# Nanobody variants against a 2Fe-2S ferredoxin-type domain-containing protein

Target, a 2Fe-2S ferredoxin-type domain-containing protein: MPTVVFHKDGQTHTGVVPDNANLVVRAGIRQFPFPHLRYECGMGKCAKCACRVLSGAEHLPPVNWKEKKQLGERIDAGYRLACQLWLDHDIELAQDVEAAAPREVVAAAEQR

Starting nanobody, numbered sequentially along the chain: QLQLVESGGGLVQAGGSLRLSCTASGRILTMGWFRQGPGKEREFVASILWSVGTTYYADSVKGRFTISRDNAKNTLYLQMNSLKSEDTAVYYCAKLTRSPSGGRPVSVSDAAVWGKGTRVTVSS

All structures and outcomes here are computed predictions, untested by experiment.

## 1. A112→D

The nanobody carrying A112→D was predicted to bind better and became the baseline. Alanine had only grazed H59, in a target helix. With a shift in pose, aspartate lay against this histidine and hydrogen-bonded to it, which apparently outweighed the nearby negative charge of target E58.

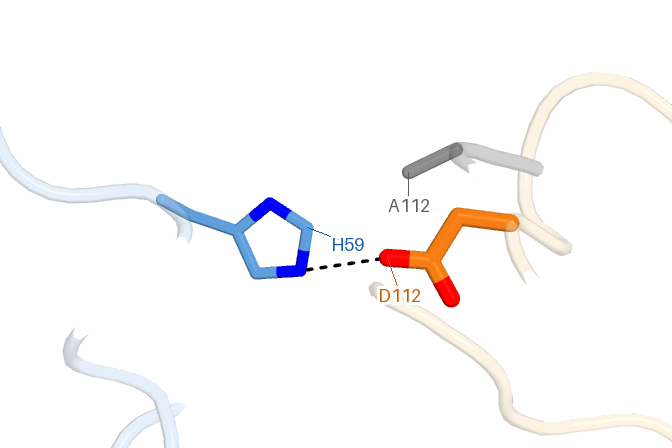
A112→D beside target H59, with the old side chain gray, the new one orange and the target blue. In every panel, a dashed line is a polar contact in that particular model; only those that persist from model to model count as bonds in the text.

## 2. R27→Y

R27→Y was expected to enhance affinity and was kept. Arginine had formed a salt bridge with target E92, but sat near the positive target R103. Tyrosine hydrogen-bonded to E92 and packed against it and target S55, P102 and V106, plausibly replacing repulsion with aromatic contact. Binder L29 also gained a backbone hydrogen bond to S55, and binder R69 a salt bridge to target E110.

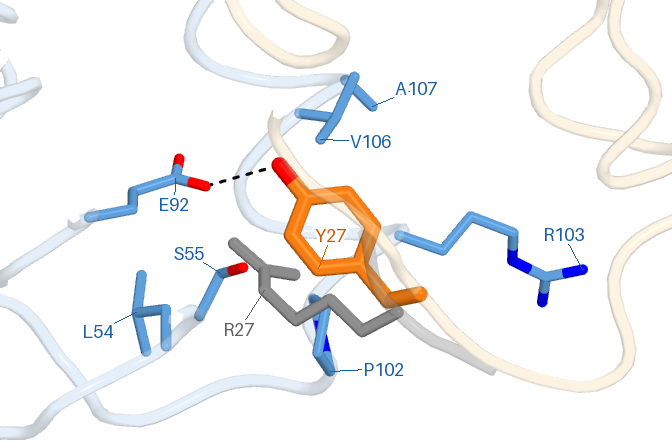
R27→Y among target S55, E92, P102, R103 and V106.

## 3. T30→N and D112→Q

Together, T30→N and D112→Q were strongly disfavored by the calculation. In the baseline, threonine hydrogen-bonded to target D90 and aspartate to target H59. The variant could not be placed reliably, and neither change could be blamed individually.

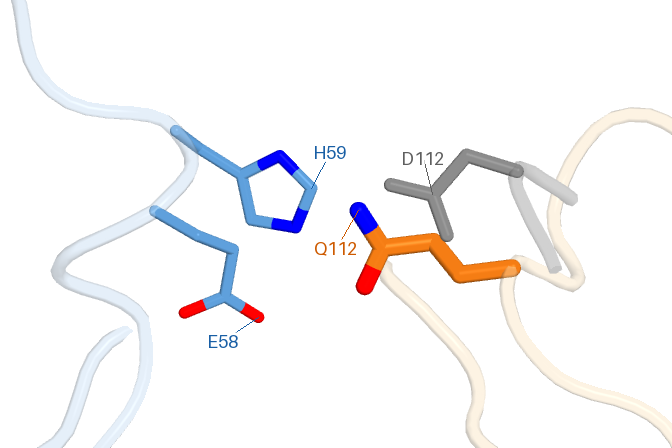
D112→Q near target E58 and H59.

## 4. R98→G

With R98→G, the nanobody was predicted to bind much more weakly, and no dependable complex emerged. Arginine had supplied a salt bridge to target D19 and a hydrogen bond to the backbone of target D88. Glycine removed that side chain and may also have loosened the binder's loop.

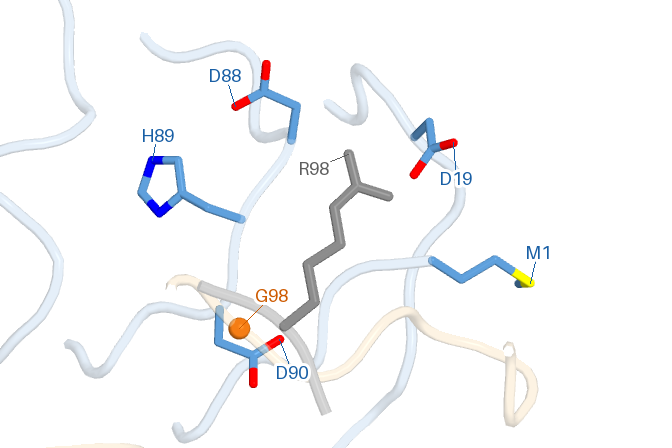
R98→G overlaid on the baseline pose, with target D19, D88 and D90.

## 5. S51→G

S51→G was expected to reduce affinity sharply. Serine's hydrogen bond to target E92 vanished and the pose moved. Binder Y27 lost its packing against target E92 and P102, and binder L29 left target V5. A new salt bridge between binder R104 and target D19 evidently did not compensate.

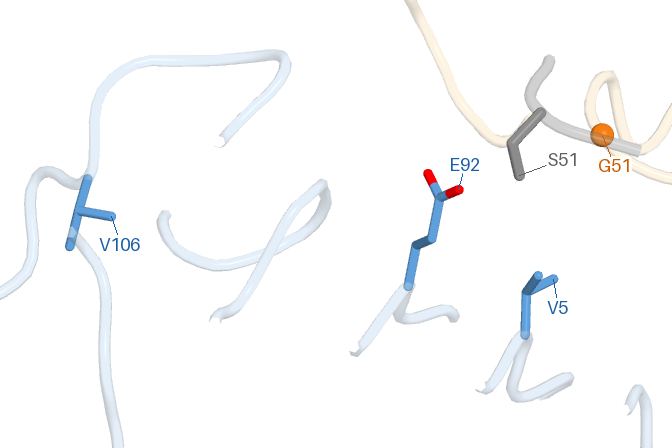
S51→G with target V5, E92 and V106.

## 6. S51→W

The calculation heavily disfavored S51→W, leaving the nanobody's placement uncertain. Tryptophan lacked the hydroxyl that had bonded to target E92, and its indole ring was probably too bulky to occupy serine's place.

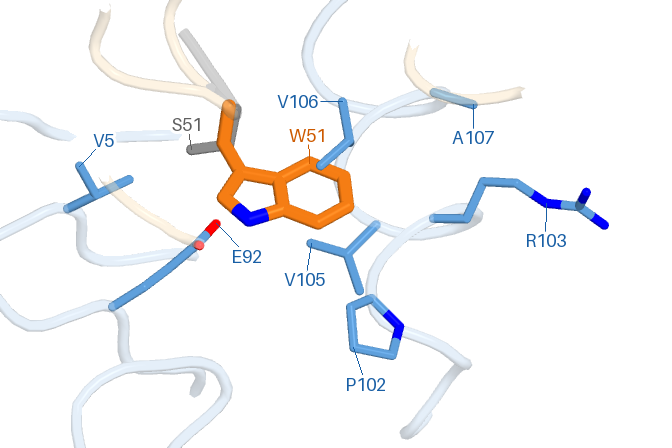
S51→W overlaid on the baseline pose, with target V5, E92, R103 and V106.

## 7. R98→K and S99→T

The variant combining R98→K and S99→T was predicted to bind worse. Lysine preserved the salt bridge to target D19 but not the hydrogen bond to target D88. Threonine kept the backbone bond to target D90, while its hydroxyl bonded to target T3 instead of D90. Binder Y27, L29 and S101 also lost contacts, so even this conservative pair had effects across the interface.

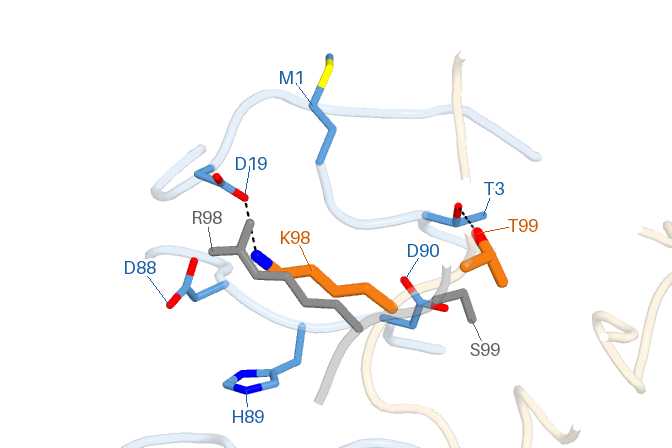
R98→K and S99→T among target T3, D19, D88, H89 and D90.

## 8. S99→K

S99→K was expected to lower affinity greatly and yielded no trustworthy pose. Serine had held target D90 through both backbone and side-chain hydrogen bonds. Although lysine's charge complemented the aspartate, its long chain probably could not reproduce that short-range geometry.

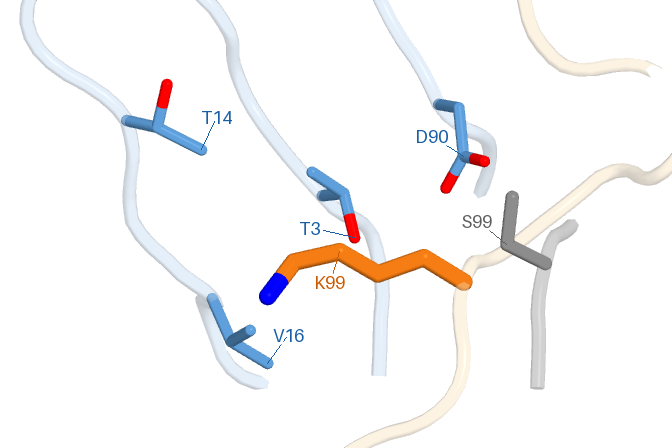
S99→K near target T3, T14, V16 and D90.

## 9. I28→S and S101→N

The pair I28→S and S101→N was favored by the calculation, and both entered the baseline. Position 28 only brushed target S55, before and after. Asparagine kept serine's hydrogen bond to the backbone of target M1, added one to target T3 and rested against target V16. These contacts may have helped, but neither change was tested alone.

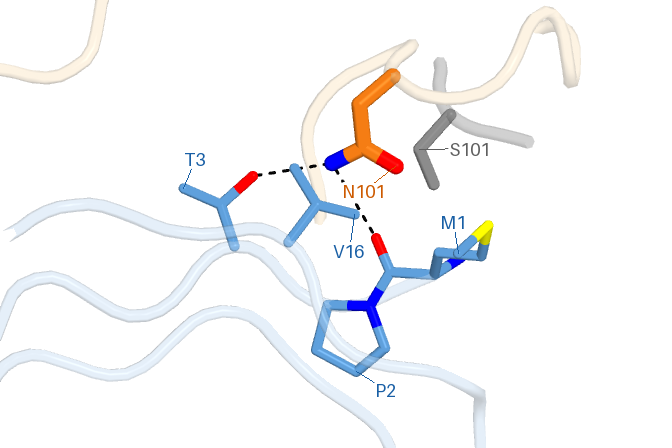
S101→N beside target M1, P2, T3 and V16.

## 10. S51→Y and T97→H

With S51→Y and T97→H, the design was predicted to bind far worse. Histidine preserved threonine's contacts with target H59 and D90. Tyrosine hydrogen-bonded to target H7 and R103 as well as serine's partner, E92. However, the pose shifted, and binder L29 lost its hold on target V5 and S55. The local gains may have come at the expense of the wider fit.

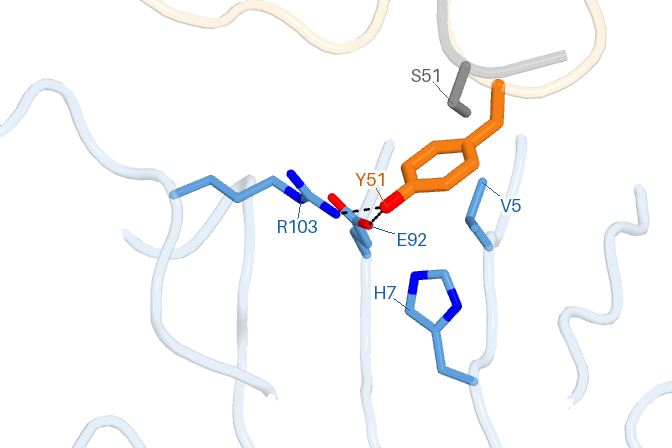
S51→Y with target V5, H7, E92 and R103, the old binder overlaid on the new pose.

## 11. S51→N

S51→N was strongly disfavored in the calculation. Asparagine still hydrogen-bonded to target E92 and also engaged target R103, but the nanobody moved, and its Y27 lost contacts with target S55 and E92. Taken with glycine and tryptophan, this suggested that position 51 needed both serine's hydrogen bond and its small size.

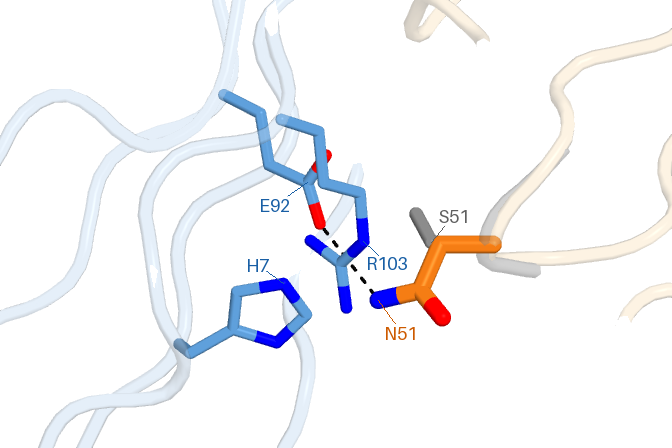
S51→N with target H7, E92 and R103, the old binder overlaid on the new pose.

## 12. V52→L

The V52→L variant was predicted to bind much more weakly. Leucine retained valine's packing against target V5 and reached target T14, yet the pose shifted and binder Y27 parted from target P102. One extra carbon may have been enough to unsettle the fit against the target's strands.

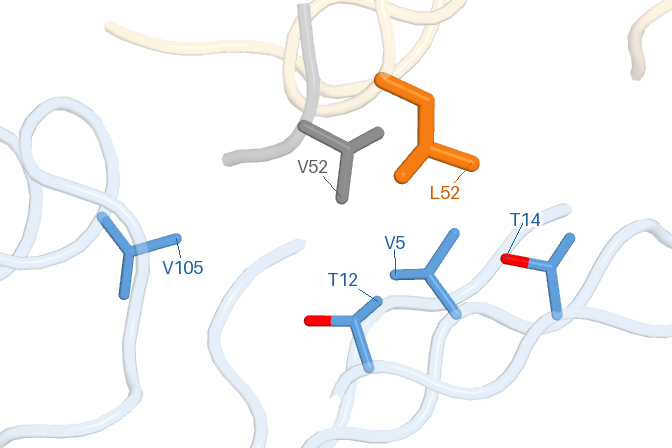
V52→L near target V5, T12, T14 and V105.

## 13. D112→N

D112→N was expected to reduce affinity. The neutral amide removed the like-charge pairing with target E58, but lost the hydrogen bond to target H59 and scarcely met that residue. Because the two side chains were similar in size, the comparison pointed to the carboxylate as the useful feature.

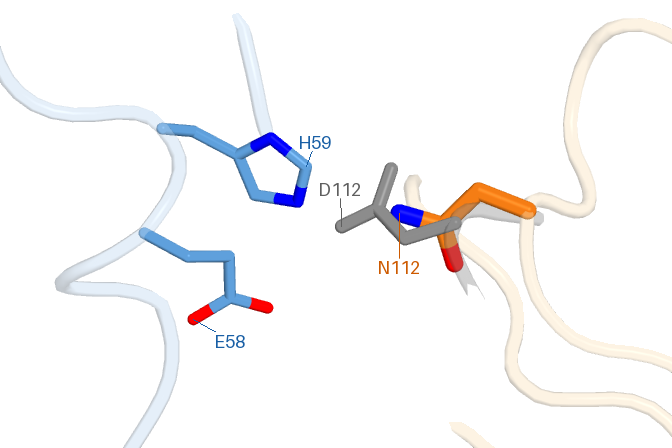
D112→N beside target E58 and H59.

## 14. T97→S and N101→S

With T97→S and N101→S, the nanobody was predicted to bind more tightly and became the baseline. S97 kept threonine's backbone hydrogen bond to target D90 and its packing against target H59, while adding contact with target H89. The restored S101 matched asparagine's contacts with target M1, T3 and V16, so these did not require the amide. The contributions of the two changes were not separated.

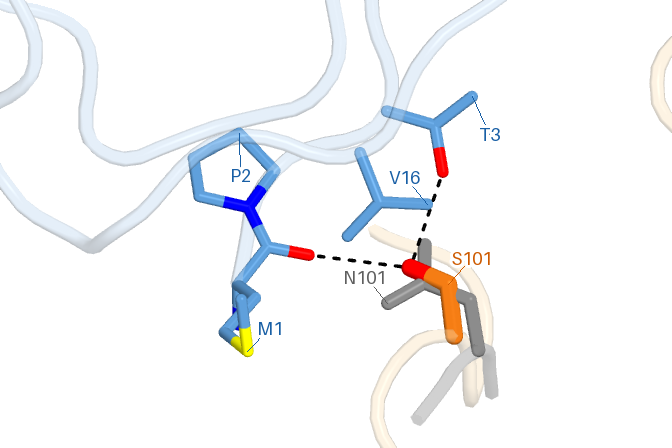
N101→S with target M1, P2, T3 and V16.

## 15. L29→R

L29→R was expected to reduce affinity severely, and no reliable binding mode was found. Leucine had lain against target V5 and E92, its backbone bonded to target S55. A long, charged side chain probably suited this close packing poorly, despite the neighboring glutamate.

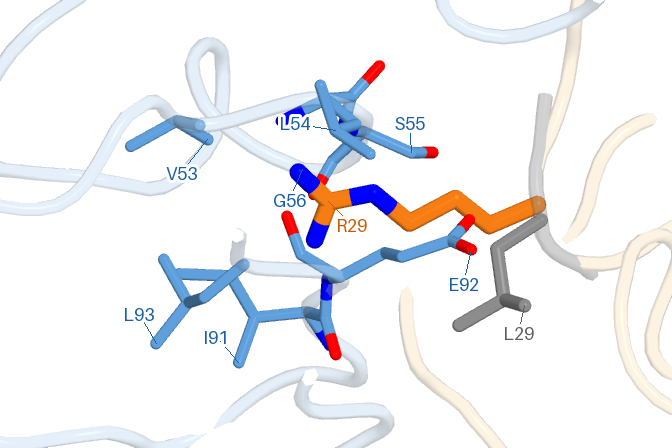
L29→R overlaid on the baseline pose, with target S55, I91 and E92.

## 16. L29→D and V52→W

The calculation strongly disfavored L29→D combined with V52→W and left the complex poorly defined. Both original residues had packed against target V5. Placing a negative charge near target E92, adding a bulky ring beside V5, or both could have been responsible.

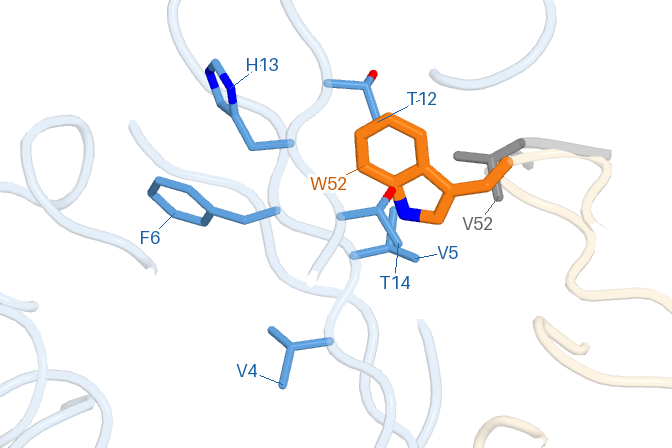
V52→W overlaid on the baseline pose, with target V5, T12 and T14.

## 17. S97→T and R104→Y

The design with S97→T and R104→Y was predicted to bind worse. Threonine lacked serine's contact with target H89, while position 104 remained at the fringe of target M1 and D19. Hydrogen bonds from binder N74 to target R103 and from binder S101 to target T3 disappeared. Like step 14, this hinted at a preference for serine at 97 without isolating it.

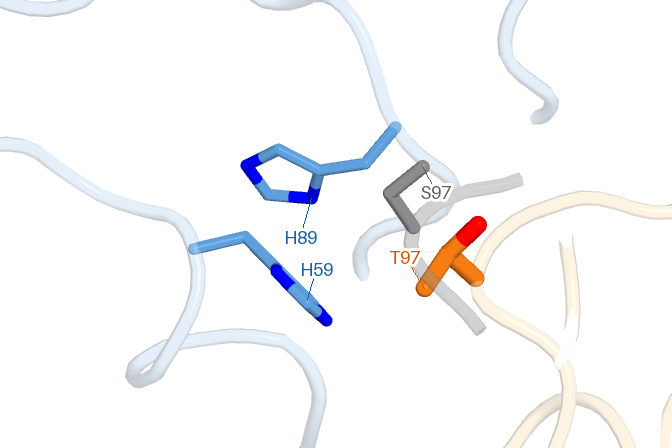
S97→T beside target H59 and H89.

## 18. S51→M and R98→W

S51→M together with R98→W was expected to cut affinity greatly, and gave no credible pose. Methionine could not replace serine's hydrogen bond to target E92. In this baseline, binder R98 only skimmed target D90, so its contacts offered little explanation, although either change could have contributed.

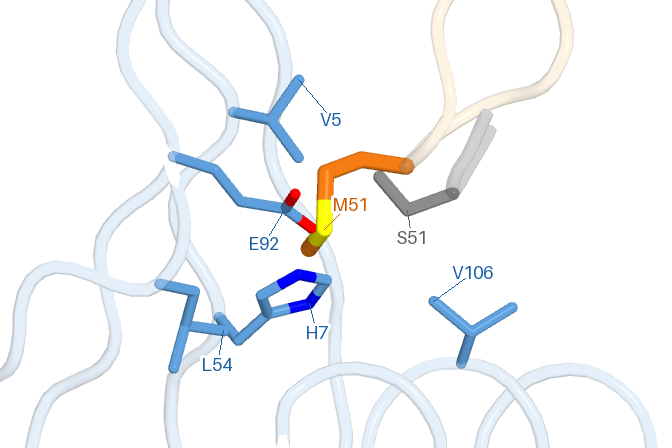
S51→M overlaid on the baseline pose, with target V5, H7 and E92.

## 19. L29→F

The L29→F variant was predicted to bind far more weakly. Phenylalanine extended leucine's packing from target V5 and E92 to S55, D90 and I91, but lacked the backbone hydrogen bond to S55. Binder Y27 also lost its contacts with S55 and E92, suggesting that the larger ring had crowded out its neighbor.

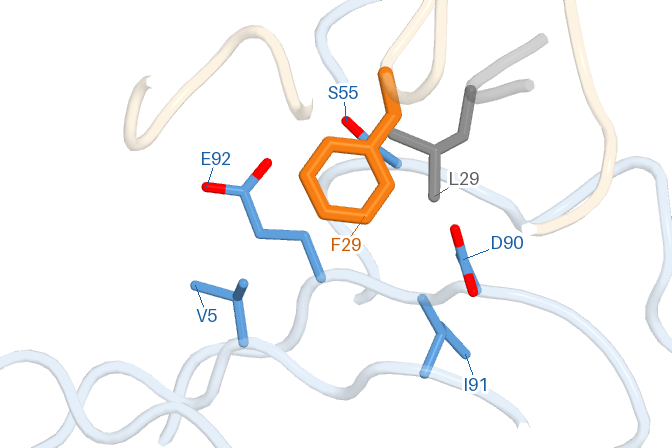
L29→F among target V5, S55, D90, I91 and E92.

## The resulting design

The best design came from step 14. It differed from the starting nanobody by R27→Y, I28→S, T97→S and A112→D, and was predicted to bind far better.

Final sequence: QLQLVESGGGLVQAGGSLRLSCTASGYSLTMGWFRQGPGKEREFVASILWSVGTTYYADSVKGRFTISRDNAKNTLYLQMNSLKSEDTAVYYCAKLSRSPSGGRPVSVSDADVWGKGTRVTVSS

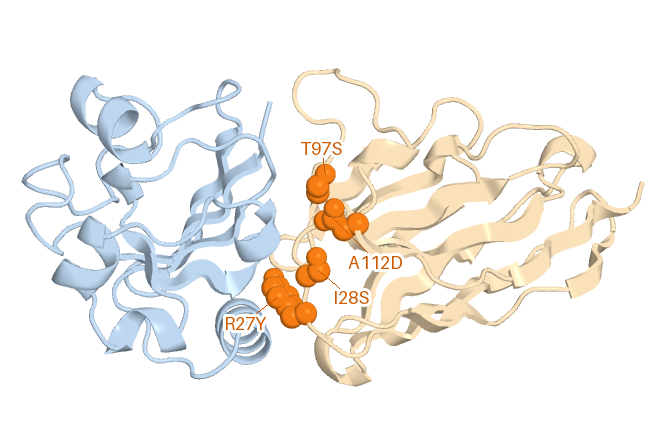
The final complex, with the target pale blue, the binder pale orange and side chains that differ from the start as orange spheres.

## What the predictions favored

The modelled interface centered on target D90 and E92. The predictions favored small hydroxyl side chains there: binder S51 for E92, and S99, probably with T30, for D90. Binder S97 added a backbone hydrogen bond to D90 while lying against target H59 and H89, and binder S101 engaged the target's N-terminal residues.

Around this polar core, the calculation preferred tyrosine to arginine at binder position 27, where the ring bridged target E92 and the helix bearing P102 and V106. It favored the moderately sized aliphatic residues L29 and V52 against target V5, and aspartate at binder position 112 for target H59. Arginine remained the best residue tried at binder position 98, although its final contacts did not explain why.

The changes to avoid, by these predictions, were removing or enlarging the side chain at binder position 51, adding bulk at 29 or 52, introducing charge at 29 or lysine at 99, and placing glycine at 98. Extra contacts at a single position were a poor guide, since several disfavored variants gained them while disturbing binder Y27 or L29.